# Side-chain changes in a minibinder against MobS

The site on the bacterial mobilization protein MobS poses a mixed chemical problem. Its helices display aliphatic side chains among lysines, arginines and carboxylates, so a binder must cover greasy surface while accommodating charges of both signs. The starting design is a three-helix minibinder of 67 residues. All structures and outcomes here are model predictions, untested by experiment.

Target: MSLLGGNDLKEQQRINELEAKINREKQKLDKKLTRQKILLGAFFVDALENNSVQGLKEYTADNLLDFLSRQGDKDLMTDLVKGLGGTVETKSDNKNDLELNASLDEHL

Starting design: SSEDRRFIREFTEAFADEADESDATTPEALERVFERVRRQFRGRFSDPARVDALATSVFLATLLLMQ

Modelled complex:
């Protein structure tokens, strides 16, 4: 005979229900944030591709990869940068980047 | 172009809706959603390479915002 069996089970069921509710609310938040990011990403791409902000396309194409610190993030964004600029090799232009940086210093 | 803008809007709505319906909130889940939705748009626009590049850009921009 368990003096706590029935009451303990009821409390455990209530705890399980509260945890499930918390998890559902967390998922609602995650979905909202995900949708916001999709919409913002599309807005940014529209602004870049339709040249709605003067110079933004070129600035993004020239500077995004240098802004990113992780190589995995650089690799992820290489196709996007190529699509925006269409000007440089996808191999990151390491040879040209070194000379380009030196050349920009000379011209500035 | 107005065609590019129309595609971006239509693709984005389909992508966002499918992500919601699939409960996709991680990069890996969103990649699967992206591929499903991208296939739905095959042959619907006159320049398939262009629309594929735009769709990929929307997807990659989304992933950047998820960091």
């Amino acid at each position: 005979m368990s003096l706590l069996g029935g009451n303990d089970l009821k409390e455990q069921q209530r705890i399980n229900e509260l945890e499930a509710k918390i998890n559902r609310e967390k998922q609602k938040l995650d979905k909202k944030l995900t949708r916001q990011k999709i919409l913002l990403g599309a807005f940014f791409v529209d602004a870049l591709e339709n040249n709605s902000v003067q110079g933004l396309k070129e600035y993004t194409a020239d500077n995004l990869l240098d802004f990113l610190s992780r190589q995995g993030d650089k690799d992820l964004m290489t196709d996007l940068v190529k699509g925006l600029g269409g000007t440089v090799e996808t191999k990151s232009d390491n040879k040209n980047d070194l000379e380009l940086n030196a050349s920009l210093d000379e011209h500035l | 172009s107005s065609e590019d803008r129309r595609f971006i809007r239509e693709f984005t709505e389909a992508f966002a809706d499918e992500a919601d319906e699939s409960d996709a909130t991680t990069p890996e889940a969103l990649e699967r959603v992206f591929e499903r939705v991208r296939r739905q748009f095959r042959g619907r626009f006159s320049d398939p390479a262009r629309v594929d590049a735009l769709a990929t850009s929307v997807f990659l921009a989304t992933l950047l915002l998820m960091q």

Each trial alters the running best and is compared with it. Changed residues belong to the binder, and their contact partners to the target.

## Trial 1: R5E and L60V

R5, in helix 1, forms a salt bridge with target D46, while L60, in helix 3, rests on L76 and M77. The predicted effect is neutral, and the starting design stays. E5 faces the like charge of D46 but hydrogen-bonds to N50, and V60 keeps the leucine's partners. The salt bridge appears dispensable, although the changes could offset each other.

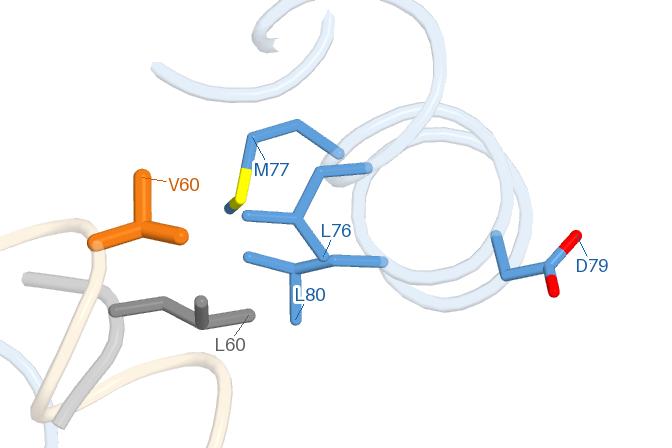
L60V near target L76 and M77, with the old side chain gray, the new one orange and target residues blue. Throughout, dashed lines are the polar contacts of just the one model drawn; the discussion ignores those that don't recur across predictions.

## Trial 2: L60R and M66F

In helix 3, L60 lies against target L76 and M77, and M66 against K37. The variant outperforms in silico and becomes the running best. R60 only grazes L76, M77, D79 and L108, F66 stays on K37, and binder D20 moves its salt bridge from R35 to K31. Arginine may suit a greasy patch bordered by an acid, but neither change is isolated.

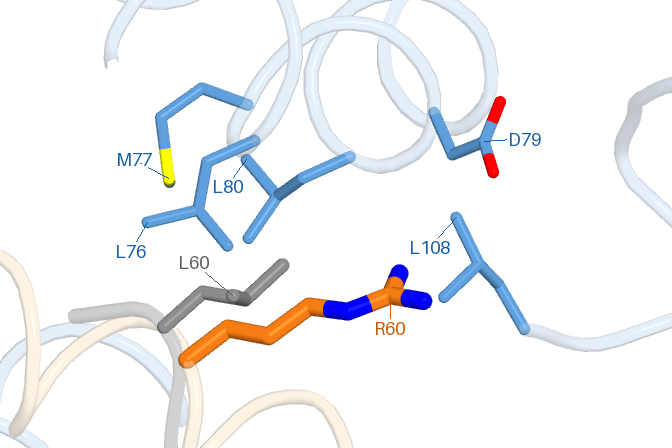
L60R with target L76, M77, D79 and L108.

## Trial 3: D23E and T25D

In the loop after helix 1, D23 pairs with target K31, and T25 touches D30 and K31. By the model, the variant is far less likely to bind, and it is dropped. It cannot be placed reliably. D25 may be repelled by D30, or the longer E23 may fit K31 poorly.

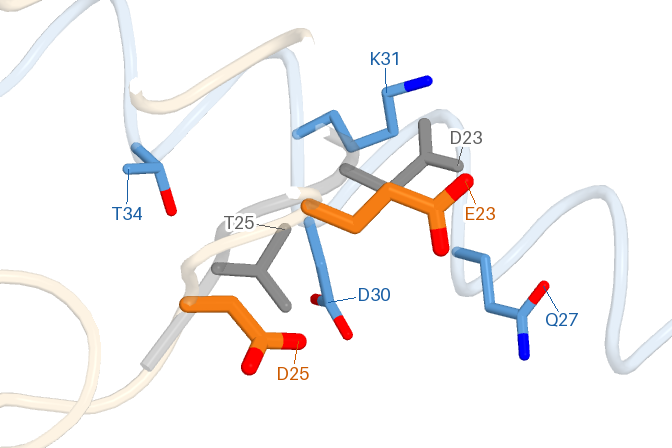
T25D and D23E with target Q27, D30, K31 and T34.

## Trial 4: S57D

S57, in helix 3, touches target V45. The predicted effect is positive, and aspartate is carried forward. D57 contacts both V45 and L80, while binder R60 settles on L76 and binder L64 reaches D73. Closer seating of helix 3 may outweigh the new charge's proximity to target E49.

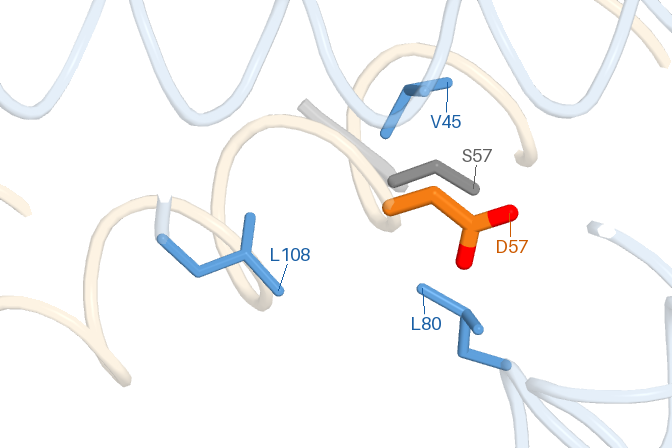
S57D with target V45, L80 and L108.

## Trial 5: D57N, V58F, T62F and Q67Y

D57 contacts target V45 and L80, V58 covers A42 and V45, T62 meets K37 and I38, and terminal Q67 brushes R70. This combination underperforms severely in silico and is discarded. Its pose is uncertain. Phenylalanines at 58 and 62 plausibly crowd the target helix, though the other changes may contribute.

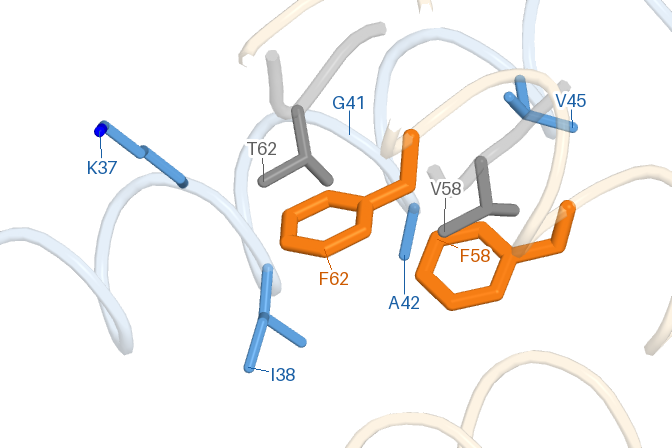
V58F and T62F with target K37, I38, G41, A42 and V45.

## Trial 6: R5V and T56R

R5 pairs with target D46 and touches N50; T56, in helix 3, has no stable partner. The model rates the variant more likely to bind, making it the running best. V5 only skims D46 and N50, and R56 finds no lasting contact. The contacts do not explain the gain, but the salt bridge again seems unnecessary.

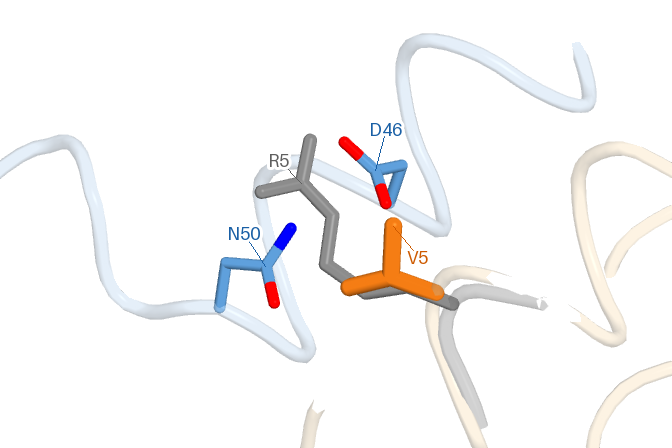
R5V with target D46 and N50.

## Trial 7: D17E, T25D, R56A and D57T

D17, in helix 1, forms a salt bridge with target R35. T25 touches D30 and K31, R56 has no regular partner, and D57 meets V45 and L80. The predicted effect is strongly negative, so the running best stands. No dependable pose emerges. The recurrence of T25D suggests repulsion from D30, but the favorable D57 is also lost.

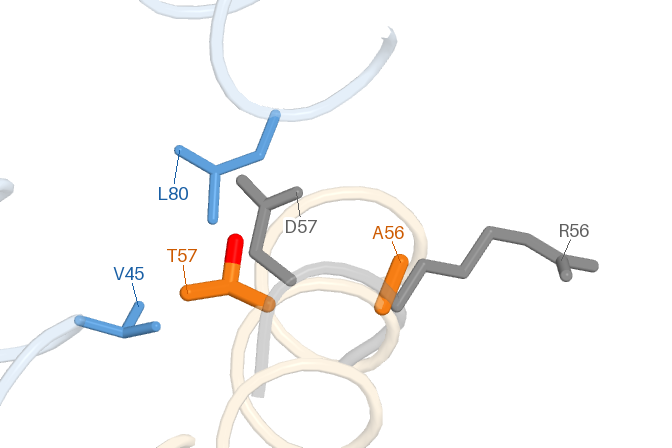
D57T and R56A, overlaid on the earlier design's pose, with target V45 and L80.

## Trial 8: A19P and D57F

A19, in helix 1, lightly touches target I38, and D57 sits against V45 and L80. Binding becomes much less likely by the model, and neither change is kept. The binder's placement is unresolved. Proline may disrupt helix 1 by removing a backbone hydrogen bond, and phenylalanine may be too large for position 57.

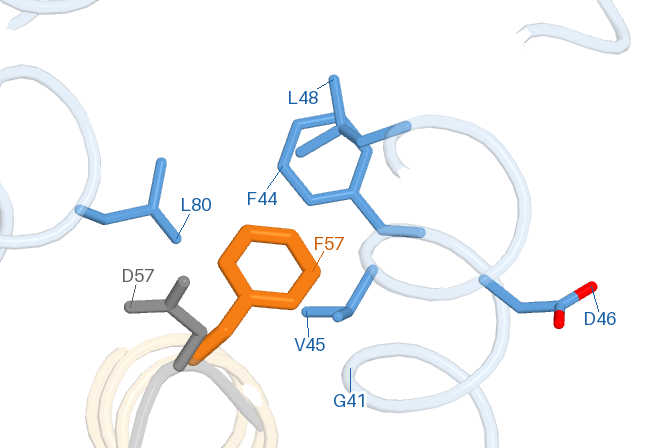
D57F, overlaid on the earlier design's pose, with target F44, V45 and L80.

## Trial 9: V51T

V51, in helix 3, makes no persistent target contact. The variant performs comparably in silico, and valine stays. T51 also lacks a partner, so this similarly shaped side chain probably leaves the interface undisturbed.

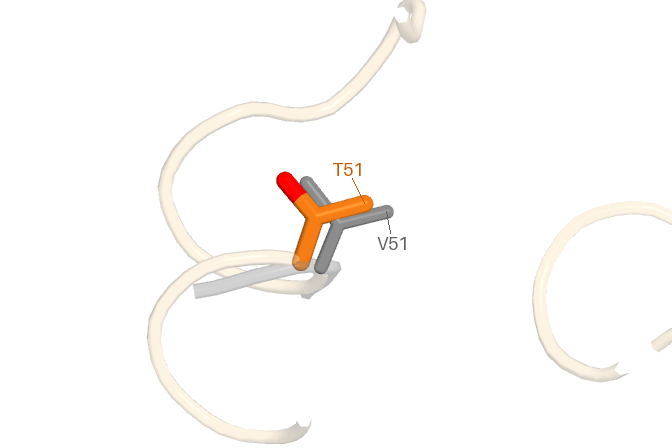
V51T, with no target residue close enough to draw.

## Trial 10: F15W, T25I, L30I and L64Q

F15, in helix 1, rests on target I38, T25 on D30 and K31, and L30, in helix 2, on T34. Binder L64, in helix 3, nestles among L68, D73, L76 and M77. The set underperforms by a wide margin in silico and is rejected. The model finds no convincing arrangement. A polar glutamine in that largely hydrophobic patch is one plausible cause among several.

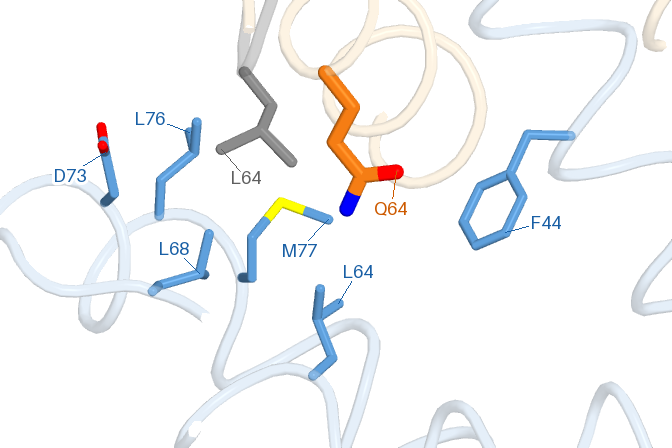
L64Q, overlaid on the earlier design's pose, with target L68, D73, L76 and M77.

## Trial 11: D52E, A53M, F59K and F66M

D52, A53 and F59, all in helix 3, lack steady target contacts, while F66 lies on K37. Together the changes have a positive predicted effect, and all enter the running best. M53 grazes E49, the restored M66 grazes K37, and E52 and K59 remain unpartnered. These contacts leave the gain unexplained; an effect on the binder's own fold is possible.

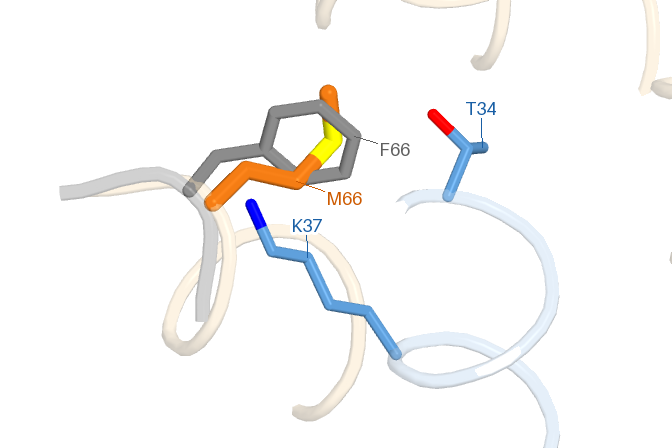
F66M with target T34 and K37.

## Trial 12: A29E and R60L

A29, in helix 2, has no consistent partner. R60 now lies along target L76 and M77 and forms a salt bridge with D79. By the model, binding is about equally likely, and the running best is retained. E29 gains no partner, L60 contacts L80, and binder R56 reaches D79, hydrogen-bonding to its backbone. That new contact may compensate for the lost bridge.

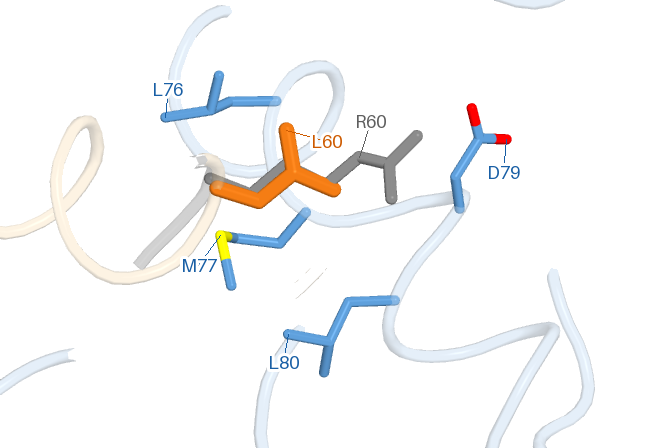
R60L with target L76, M77, D79 and L80.

## Trial 13: D17Y and T25Q

D17 pairs with target R35, and T25 sits against D30 and K31. The predicted effect is sharply negative, and both changes are abandoned. No pose is trustworthy. Tyrosine cannot preserve the salt bridge, and since acidic, hydrophobic and neutral polar replacements at 25 all accompany losses, threonine's particular fit may matter beyond charge.

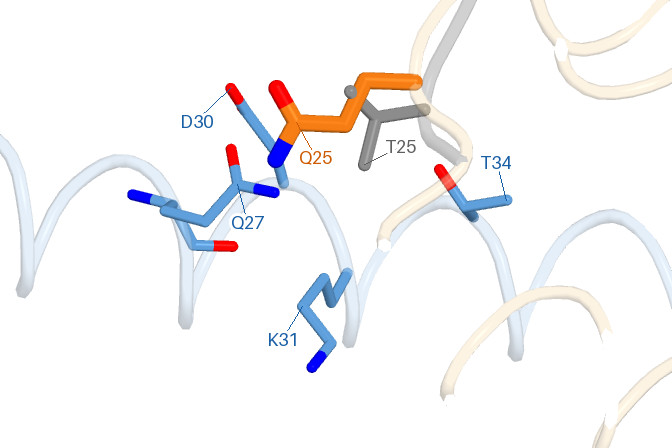
T25Q, overlaid on the earlier design's pose, with target Q27, D30, K31 and T34.

## Trial 14: T62I

T62, in helix 3, contacts target K37 and I38. Isoleucine underperforms drastically in silico, so threonine remains. I62 touches I38 but not K37, and binder F15 loses its own contact with I38. Extra bulk probably disturbs this close packing, consistent with the trial containing T62F, though the missing hydroxyl could also matter.

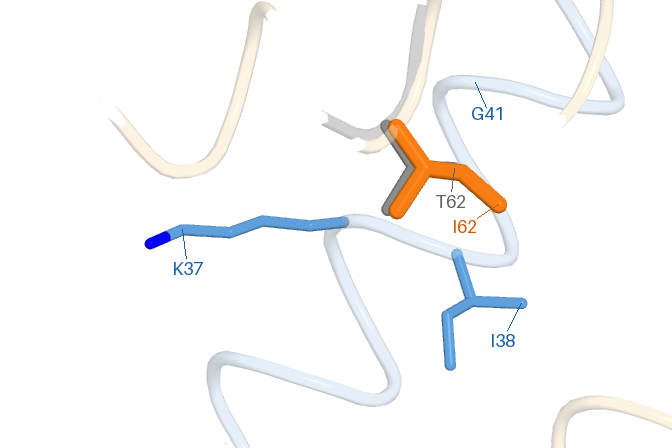
T62I with target K37, I38 and G41.

## Trial 15: I8K and M66Y

I8, in helix 1, lies against target V45 and D46, and M66 brushes K37. The model finds this variant far less likely to bind, and it is set aside. K8 forms a salt bridge with D46 but leaves V45, while Y66 rests on K37 and hydrogen-bonds to T34. Binder S1, T12 and L64 lose contacts with N50, L39 and D73, respectively. The new polar interactions apparently cannot repay the lost packing.

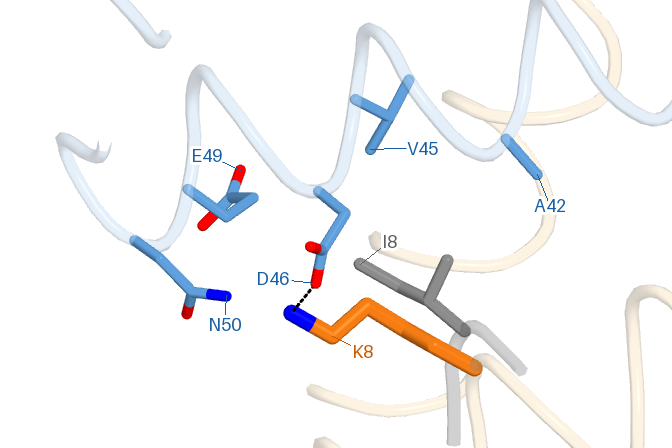
I8K with target A42, V45, D46 and N50.

## Trial 16: R60Q and L63Y

R60 spans target L76, M77 and D79, and L63, also in helix 3, touches L76. The predicted effect is negative, and the running best holds. Q60 retains only L76, which Y63 also contacts; binder R56 meets D79 and M66 meets K37. Glutamine may offer neither arginine's charge nor the hydrophobic packing of leucine or valine, though tyrosine could share responsibility.

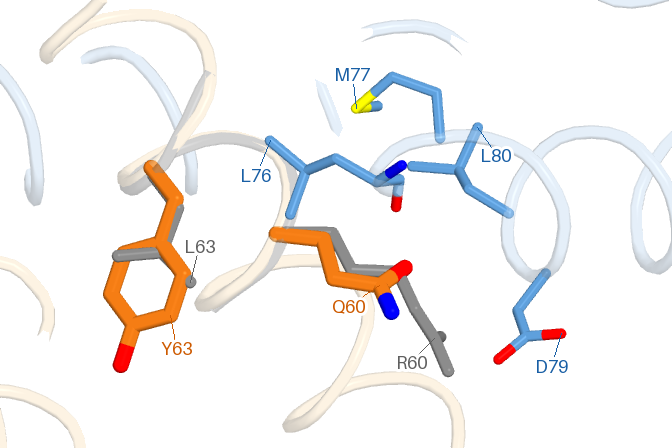
R60Q and L63Y with target L76, M77, D79 and L80.

## What the predictions favor at this site

The overall best is the trial 11 design, which carries R5V, D52E, A53M, T56R, S57D, F59K and L60R. It far outperforms the start in silico, and its interface is predicted with confidence.

Final design: SSEDVRFIREFTEAFADEADESDATTPEALERVFERVRRQFRGRFSDPARVEMLARDVKRATLLLMQ

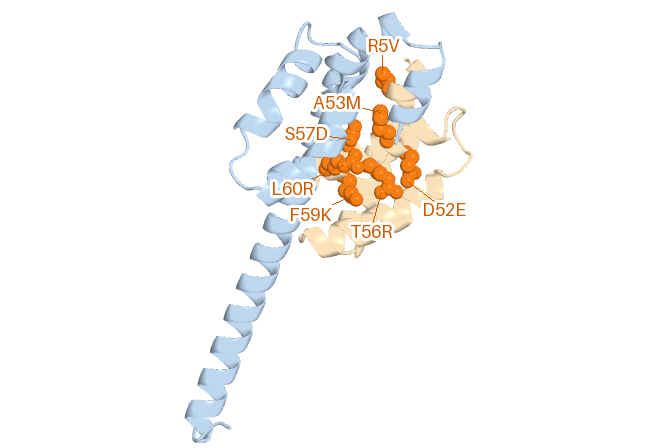
The final complex, with the target pale blue, the binder pale orange and side chains that differ from the start as orange spheres.

The predictions favor a closely fitted, largely hydrophobic center. Binder I8, T12 and F15 on helix 1, with compact V58, A61 and T62 on helix 3, cover the target helix from K37 to D46. Binder L64 and L65 extend that packing to target L68, L76, M77 and L40. Around this center, binder acids D17, D20 and D23 meet target R35 and K31, with T25 alongside.

Aspartate is favored over serine at binder position 57, the only gain traced to a single change. Position 60 accepts arginine or an aliphatic residue, and position 5 needs no salt bridge.

The clearest change to avoid is isoleucine at 62. Combined changes also caution against aromatics at 57, 58 and 62, proline at 19, replacement of T25 or D17, glutamine at 60, and polar residues in place of I8 or L64.